# Substitutions in a minibinder facing a strand-and-loop site

The target, a secreted protein or one domain of it, presents β-strands and an adjoining loop where aromatic rings lie among charged and polar groups. A binder has to cover the nonpolar patches while leaving the polar groups with partners or access to water. Here a 92-residue helical minibinder takes on that problem. Every structure and binding outcome below is a computational prediction, not a measurement.

Target sequence: MTKLHTLMLTGCLLALSPLASAETVNLTNSADGANRDAGIAAVKKKLQDACTDRKGSPDAASFEVVFEKTSENPNVPKPYYVDGKMKCELPG

Starting binder: NIKEKLKELKKLAKEVGENPYEAPKESIERVGDMAKEILFSFDPDKVEEYNKLYMKAFSFAHSVELLKKGEISLEELQNSYNDLIEAIEALL

This is the structural model for those sequences.
Amino acid sequence: MTKLHTLMLTGCLLALSPLASAETVNLTNSADGANRDAGIAAVKKKLQDACTDRKGSPDAASFEVVFEKTSENPNVPKPYYVDGKMKCELPG
Amino acid sequence: NIKEKLKELKKLAKEVGENPYEAPKESIERVGDMAKEILFSFDPDKVEEYNKLYMKAFSFAHSVELLKKGEISLEELQNSYNDLIEAIEALL
């Protein structure tokens, strides 16, 4: 490969880089909390962290609770369980 | 014996997960019921692990009902099944 080919490709990539199609995926996770608000905050954080760990942009407004339940055992310190999902826009 | 109950729950979850559309309502509900029995039979030192099993069992049962309604995919059900199996095996 010649130096000219490398320079032309580099210049085009910096100035006219093909815009990789952003890909939106649904991430899912679960968390426990002392109450509903704590459980939701915990699962949102997990989903946002998972998205940013993949270099994505989390869509916090897309968050949904898929399933939630409170434990019937009074000895459980974090009795509120939440399954959540959130859209994550990944870079192309 | 808790280990025997855990093995029975694993077998039931496998039967339901392999044929989710055909699984009787009674079998699906039994998944949650068995996990509830296990939760209330637990050693206090493992309350969080048994509560996780309980929550994953109810989440799985709910996911089967959602699949039958066309509200989730088989992949989402399989993820819920795998989470339940993992929670069972952590206690065996």

Each trial alters the template, meaning the best design so far, and is compared with it.

## Trial 1: F58G

F58G in the binder is expected to lower affinity. On helix 3, Phe58 rests against target Phe67 and Lys69, whereas glycine only grazes Phe67. Removing the side chain probably uncovers this patch, and glycine also tends to destabilize helices. The template stands.

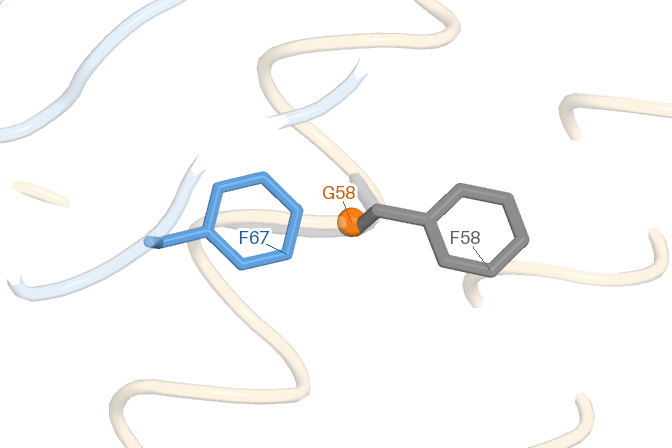
F58G beside target Phe67, with the old binder superposed on the new pose, the old side chain gray, the new residue orange and the target blue. Dashes in these pictures mark polar contacts in a single prediction; a bond that most other predictions lack is treated as absent in the text.

## Trial 2: F42A and M55Q

Applied to the template, F42A with M55Q strongly disfavors predicted binding. Binder Phe42 is a loop residue without lasting target contact, while Met55 on helix 3 nestles among target Lys69, Thr70, Ser71 and Tyr81. The variant has no reliable pose. A polar amide may suit the methionine's niche poorly, but losing Phe42 could also disturb the binder's fold. Neither substitution is kept.

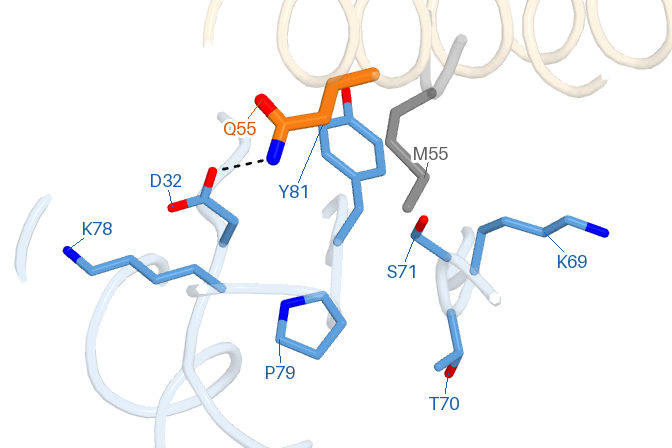
M55Q amid target Lys69, Thr70, Ser71 and Tyr81.

## Trial 3: N51W and H62W

The calculations indicate that N51W with H62W heavily disfavors complex formation. On helix 3, Asn51 hydrogen-bonds to target Ser71 and touches Val76, and His62 lies against target Phe67. With two tryptophans, the binder cannot be placed with confidence. Either large ring might crowd the interface, and both are dropped.

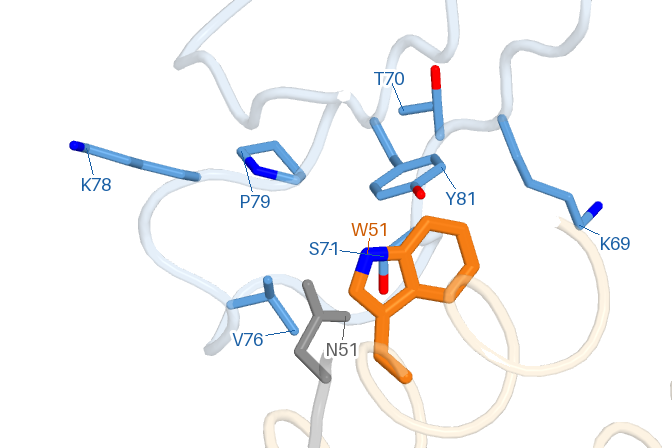
N51W near target Ser71, Val76 and Pro79.

## Trial 4: Y54F

On a first look at the model, Y54F seems to hurt binding. Tyr54 on helix 3 leans on target Lys69 and hydrogen-bonds to Glu72. Phenylalanine touches both but lacks the hydroxyl for that bond, which may leave the carboxylate beside a less suitable neighbor. A new salt bridge from binder Glu76 to target Lys85 does not compensate, so Tyr54 stays.

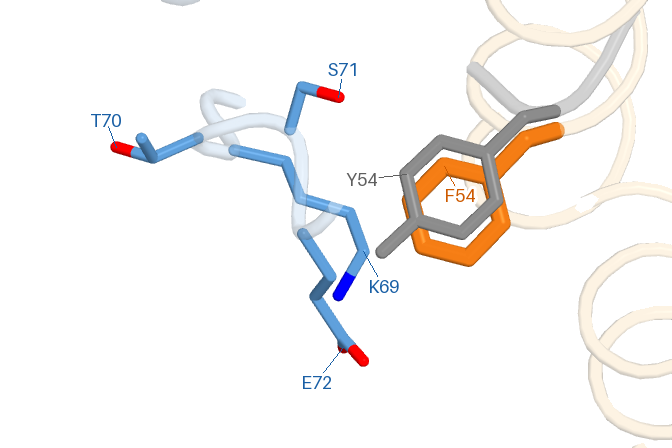
Y54F with target Lys69, Thr70, Ser71 and Glu72.

## Trial 5: Y54R

Computed against the template, Y54R is sharply negative for binding. Arginine could in principle pair with target Glu72, yet no dependable pose emerges. Plausibly, it loses the ring's packing and brings a positive charge too close to target Lys69. Tyrosine is retained.

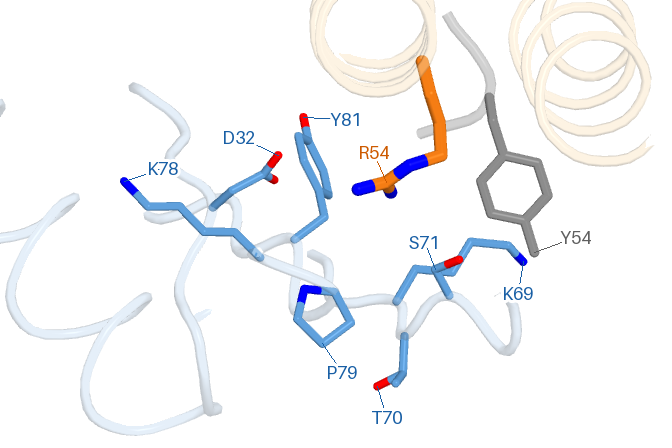
Y54R near target Lys69, Ser71 and Tyr81.

## Trial 6: F40R

With F40R, the binder is predicted to be on par with the template. Phe40 on helix 2 covers target loop residues Glu72 and Asn73, while arginine makes no persistent contact. The salt bridge from binder Lys36 to Glu72 also disappears, and binder Glu76 comes to touch target Thr28. These helix 2 contacts appear dispensable, or their loss is offset. The template is unchanged.

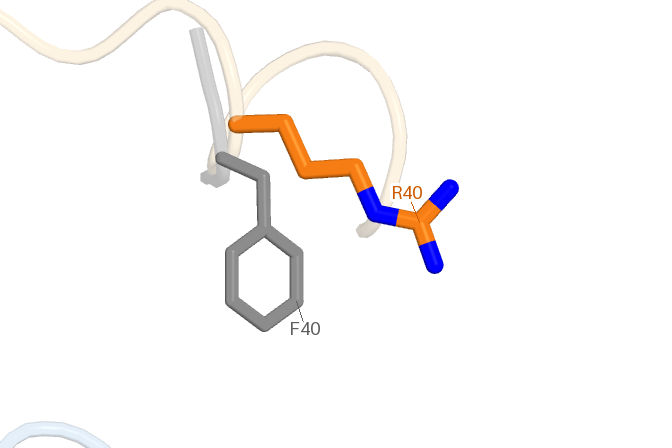
F40R, with the old binder superposed on the new pose and no target residue near enough to draw.

## Trial 7: K36N and K56V

K36N with K56V is expected to reduce affinity. Lys36 on helix 2 pairs with target Glu72, and Lys56 on helix 3 hydrogen-bonds to target Ser30 and Tyr81. Asparagine has no charge, valine offers no side-chain hydrogen bonds, and the variant's pose is uncertain. Trial 6 tolerates losing the Lys36 bridge, so suspicion leans toward K56V, though this pair cannot establish it. Both lysines remain.

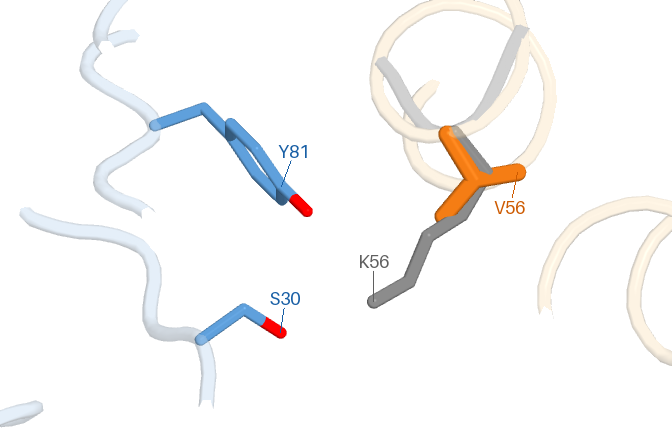
K56V with target Ser30 and Tyr81, the variant superposed on the earlier design's pose.

## Trial 8: M55F

Applied to the template, M55F is binding-neutral in the prediction. Phenylalanine keeps methionine's contacts with target Lys69, Ser71 and Tyr81 and gives up Thr70, so the niche seems to accept another hydrophobic shape. Binder Tyr54 also loses its hydrogen bond to target Glu72, which cautions against explaining trial 4 by that bond alone. Met55 stays.

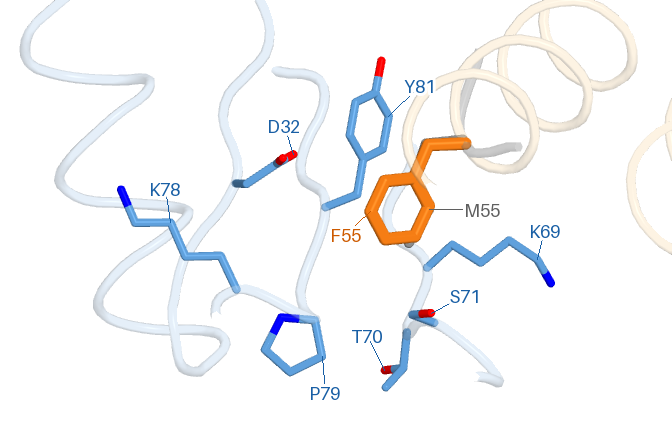
M55F among target Lys69, Thr70, Ser71 and Tyr81.

## Trial 9: V47E and H62N

The calculations indicate that V47E with H62N strongly disfavors the complex. Val47 on helix 3 just brushes target Asn75 and Val76, while His62 meets target Phe67. No trustworthy pose remains. A charge at position 47 may be costly to shield from water, and asparagine has no ring to offer Phe67, but the two effects cannot be separated. Neither is carried forward.

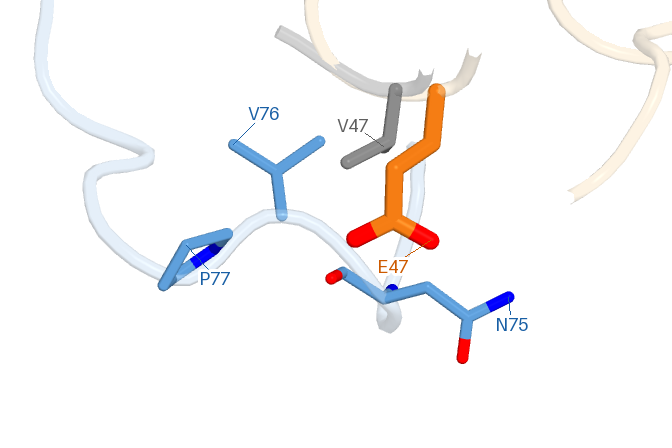
V47E beside target Asn75, Val76 and Pro77.

## Trial 10: F40W

In the model, F40W seems to make little difference to binding. Where phenylalanine covers target Glu72 and Asn73, tryptophan only skims Glu72, and binder Glu76 gains a salt bridge to target Lys85. Together with F40R, this suggests a permissive position at the rim. The template keeps Phe40.

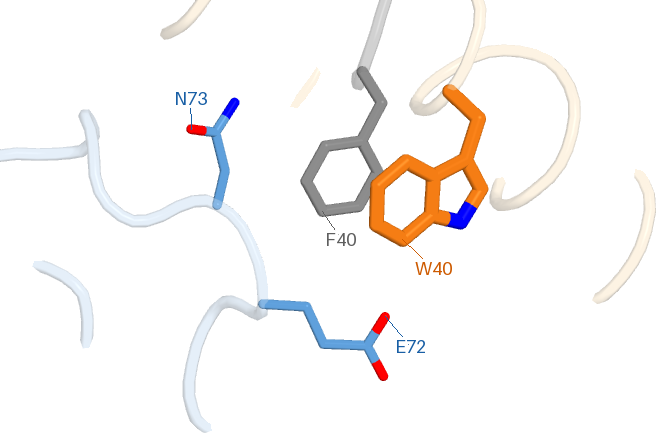
F40W next to target Glu72 and Asn73.

## Trial 11: N51Y

Computed against the template, N51Y is strongly negative for binding. The small amide of Asn51 bonds to target Ser71 while fitting beside Val76, and tyrosine yields no credible pose. Its hydroxyl can form hydrogen bonds, but probably sits too far out, on a ring too bulky for this spot. Asn51 is retained.

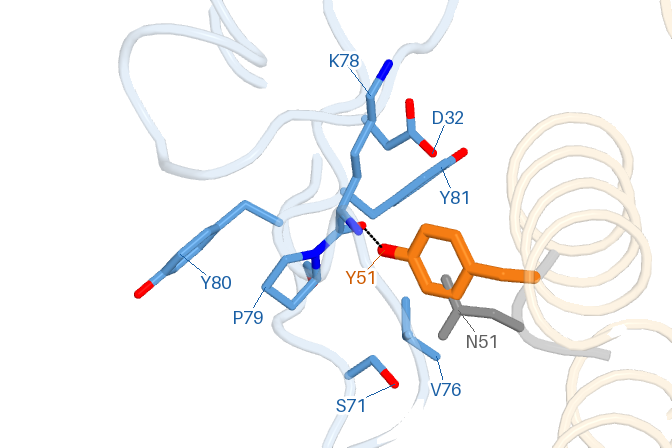
N51Y near target Ser71, Val76, Pro79 and Tyr81.

## Trial 12: S59F

With S59F, the binder is predicted to be looser than the template. Ser59 on helix 3 touches target Phe67 and hydrogen-bonds to Asp83. Phenylalanine contacts both and reaches Val66 too, but the hydrogen bond is gone. Covering a carboxylate without giving it a partner likely costs more than the added packing returns. Serine stays.

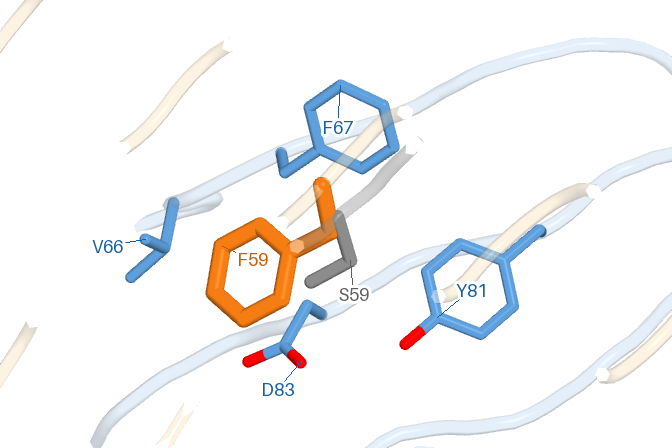
S59F with target Val66, Phe67, Tyr81 and Asp83.

## Trial 13: N51L and M55W

N51L with M55W is expected to lower affinity greatly. Leucine cannot reproduce the bond from binder Asn51 to target Ser71, and tryptophan may overfill the niche by target Lys69 and Tyr81 that accepts methionine or phenylalanine. The pose is unreliable, and either substitution could be responsible. Both are discarded.

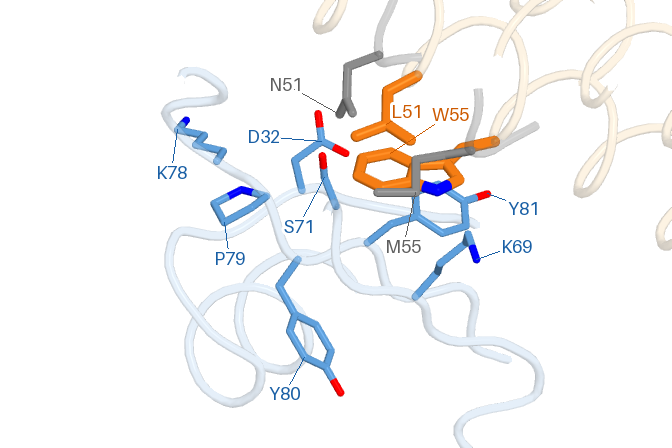
N51L and M55W near target Lys69, Ser71, Pro79 and Tyr81.

## Trial 14: V47H

Applied to the template, V47H markedly disfavors predicted binding and leaves no well-defined pose. Valine's faint contacts with target Asn75 and Val76 do not explain so large an effect. A bigger, more polar side chain may crowd the target loop or upset the binder's own packing, which would also fit trial 9. Val47 remains.

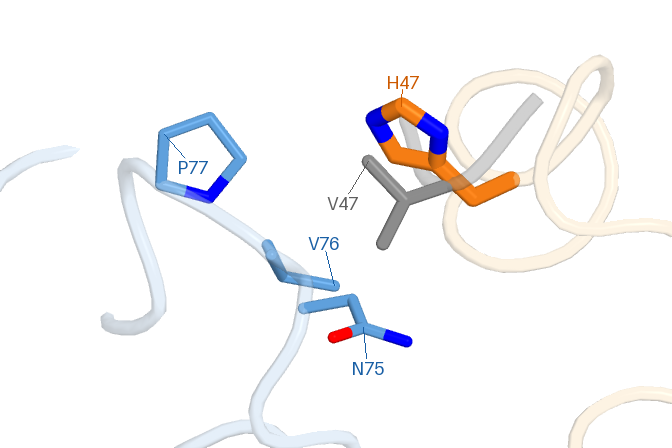
V47H beside target Asn75, Val76 and Pro77.

## Trial 15: F58Q and E71K

The calculations indicate that F58Q with E71K favors complex formation. Unlike glycine, Gln58 preserves the packing on target Phe67 and Lys69, and its amide may suit this partly charged surface. In a binder loop, Glu71 has no stable target contact, while Lys71 lightly touches target Lys85. Binder Glu76 forms a salt bridge with Lys85, although it also does so in trials 4 and 10 without a net gain. Neither substitution can be credited alone, and both enter the new template.

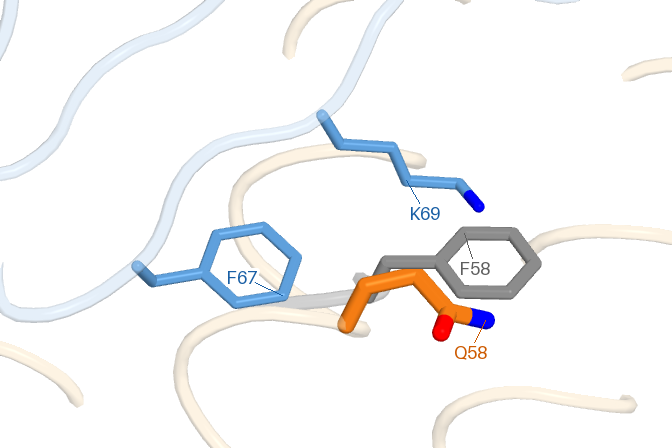
F58Q against target Phe67 and Lys69.

## Trial 16: S63Y

Modelled on the template carrying F58Q and E71K, S63Y seems to help binding. Ser63 on helix 3 makes no sustained target contact, whereas tyrosine reaches target Val66 and Asp83. It probably extends the packed surface, and unlike S59F it does so without replacing the hydrogen-bond partner of Asp83. The substitution is kept.

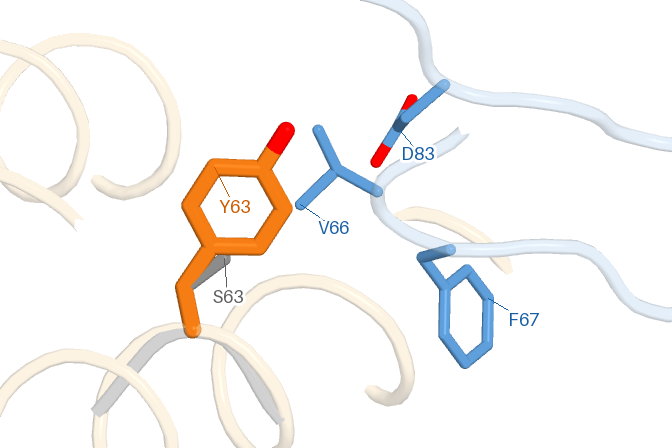
S63Y with target Val66, Phe67 and Asp83.

## The resulting design

The best design overall carries F58Q, S63Y and E71K. It is predicted to bind far better than the starting binder, with a confidently modelled interface.

Final binder: NIKEKLKELKKLAKEVGENPYEAPKESIERVGDMAKEILFSFDPDKVEEYNKLYMKAQSFAHYVELLKKGKISLEELQNSYNDLIEAIEALL

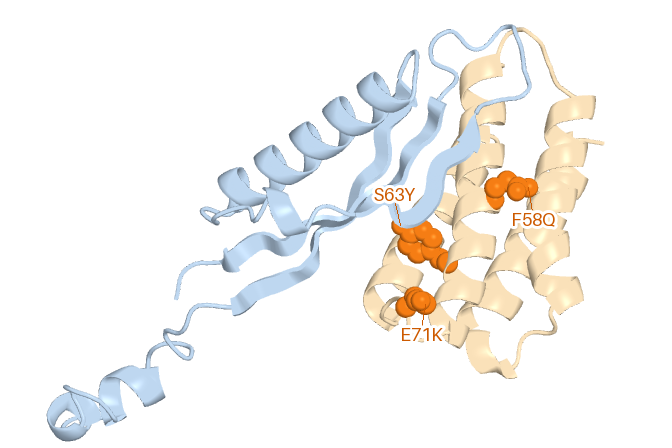
The whole final complex, with the target pale blue, the binder pale orange and side chains that differ from the start as orange spheres.

## What this target wants from a binder

The predictions favor an interface carried by binder helix 3. They favor small polar side chains where the target offers hydrogen bonds: Asn51 for target Ser71 and Ser59 for target Asp83. Binder Lys56 bonds to target Ser30 and Tyr81, though it is never varied alone. Position 55 takes methionine or phenylalanine against target Tyr81. Position 54 prefers tyrosine over target Lys69, even though its bond to Glu72 is absent from the final model.

Around target Phe67 and Val66, the models favor coverage: a side chain as long as glutamine at binder position 58, and tyrosine at 63. Binder His62, replaced only in paired substitutions, ends up touching Phe67 and bonding to the Val66 backbone. At the edges, binder Glu48 touches target Pro77, binder Lys36 and Glu76 pair with target Glu72 and Lys85 respectively, and binder position 40 tolerates quite different residues.

The predictions argue against glycine at 58, arginine or phenylalanine at 54, tyrosine at 51, phenylalanine at 59, and histidine in place of Val47. Added bulk looks most useful where it reaches uncovered target surface and leaves existing polar partners in place.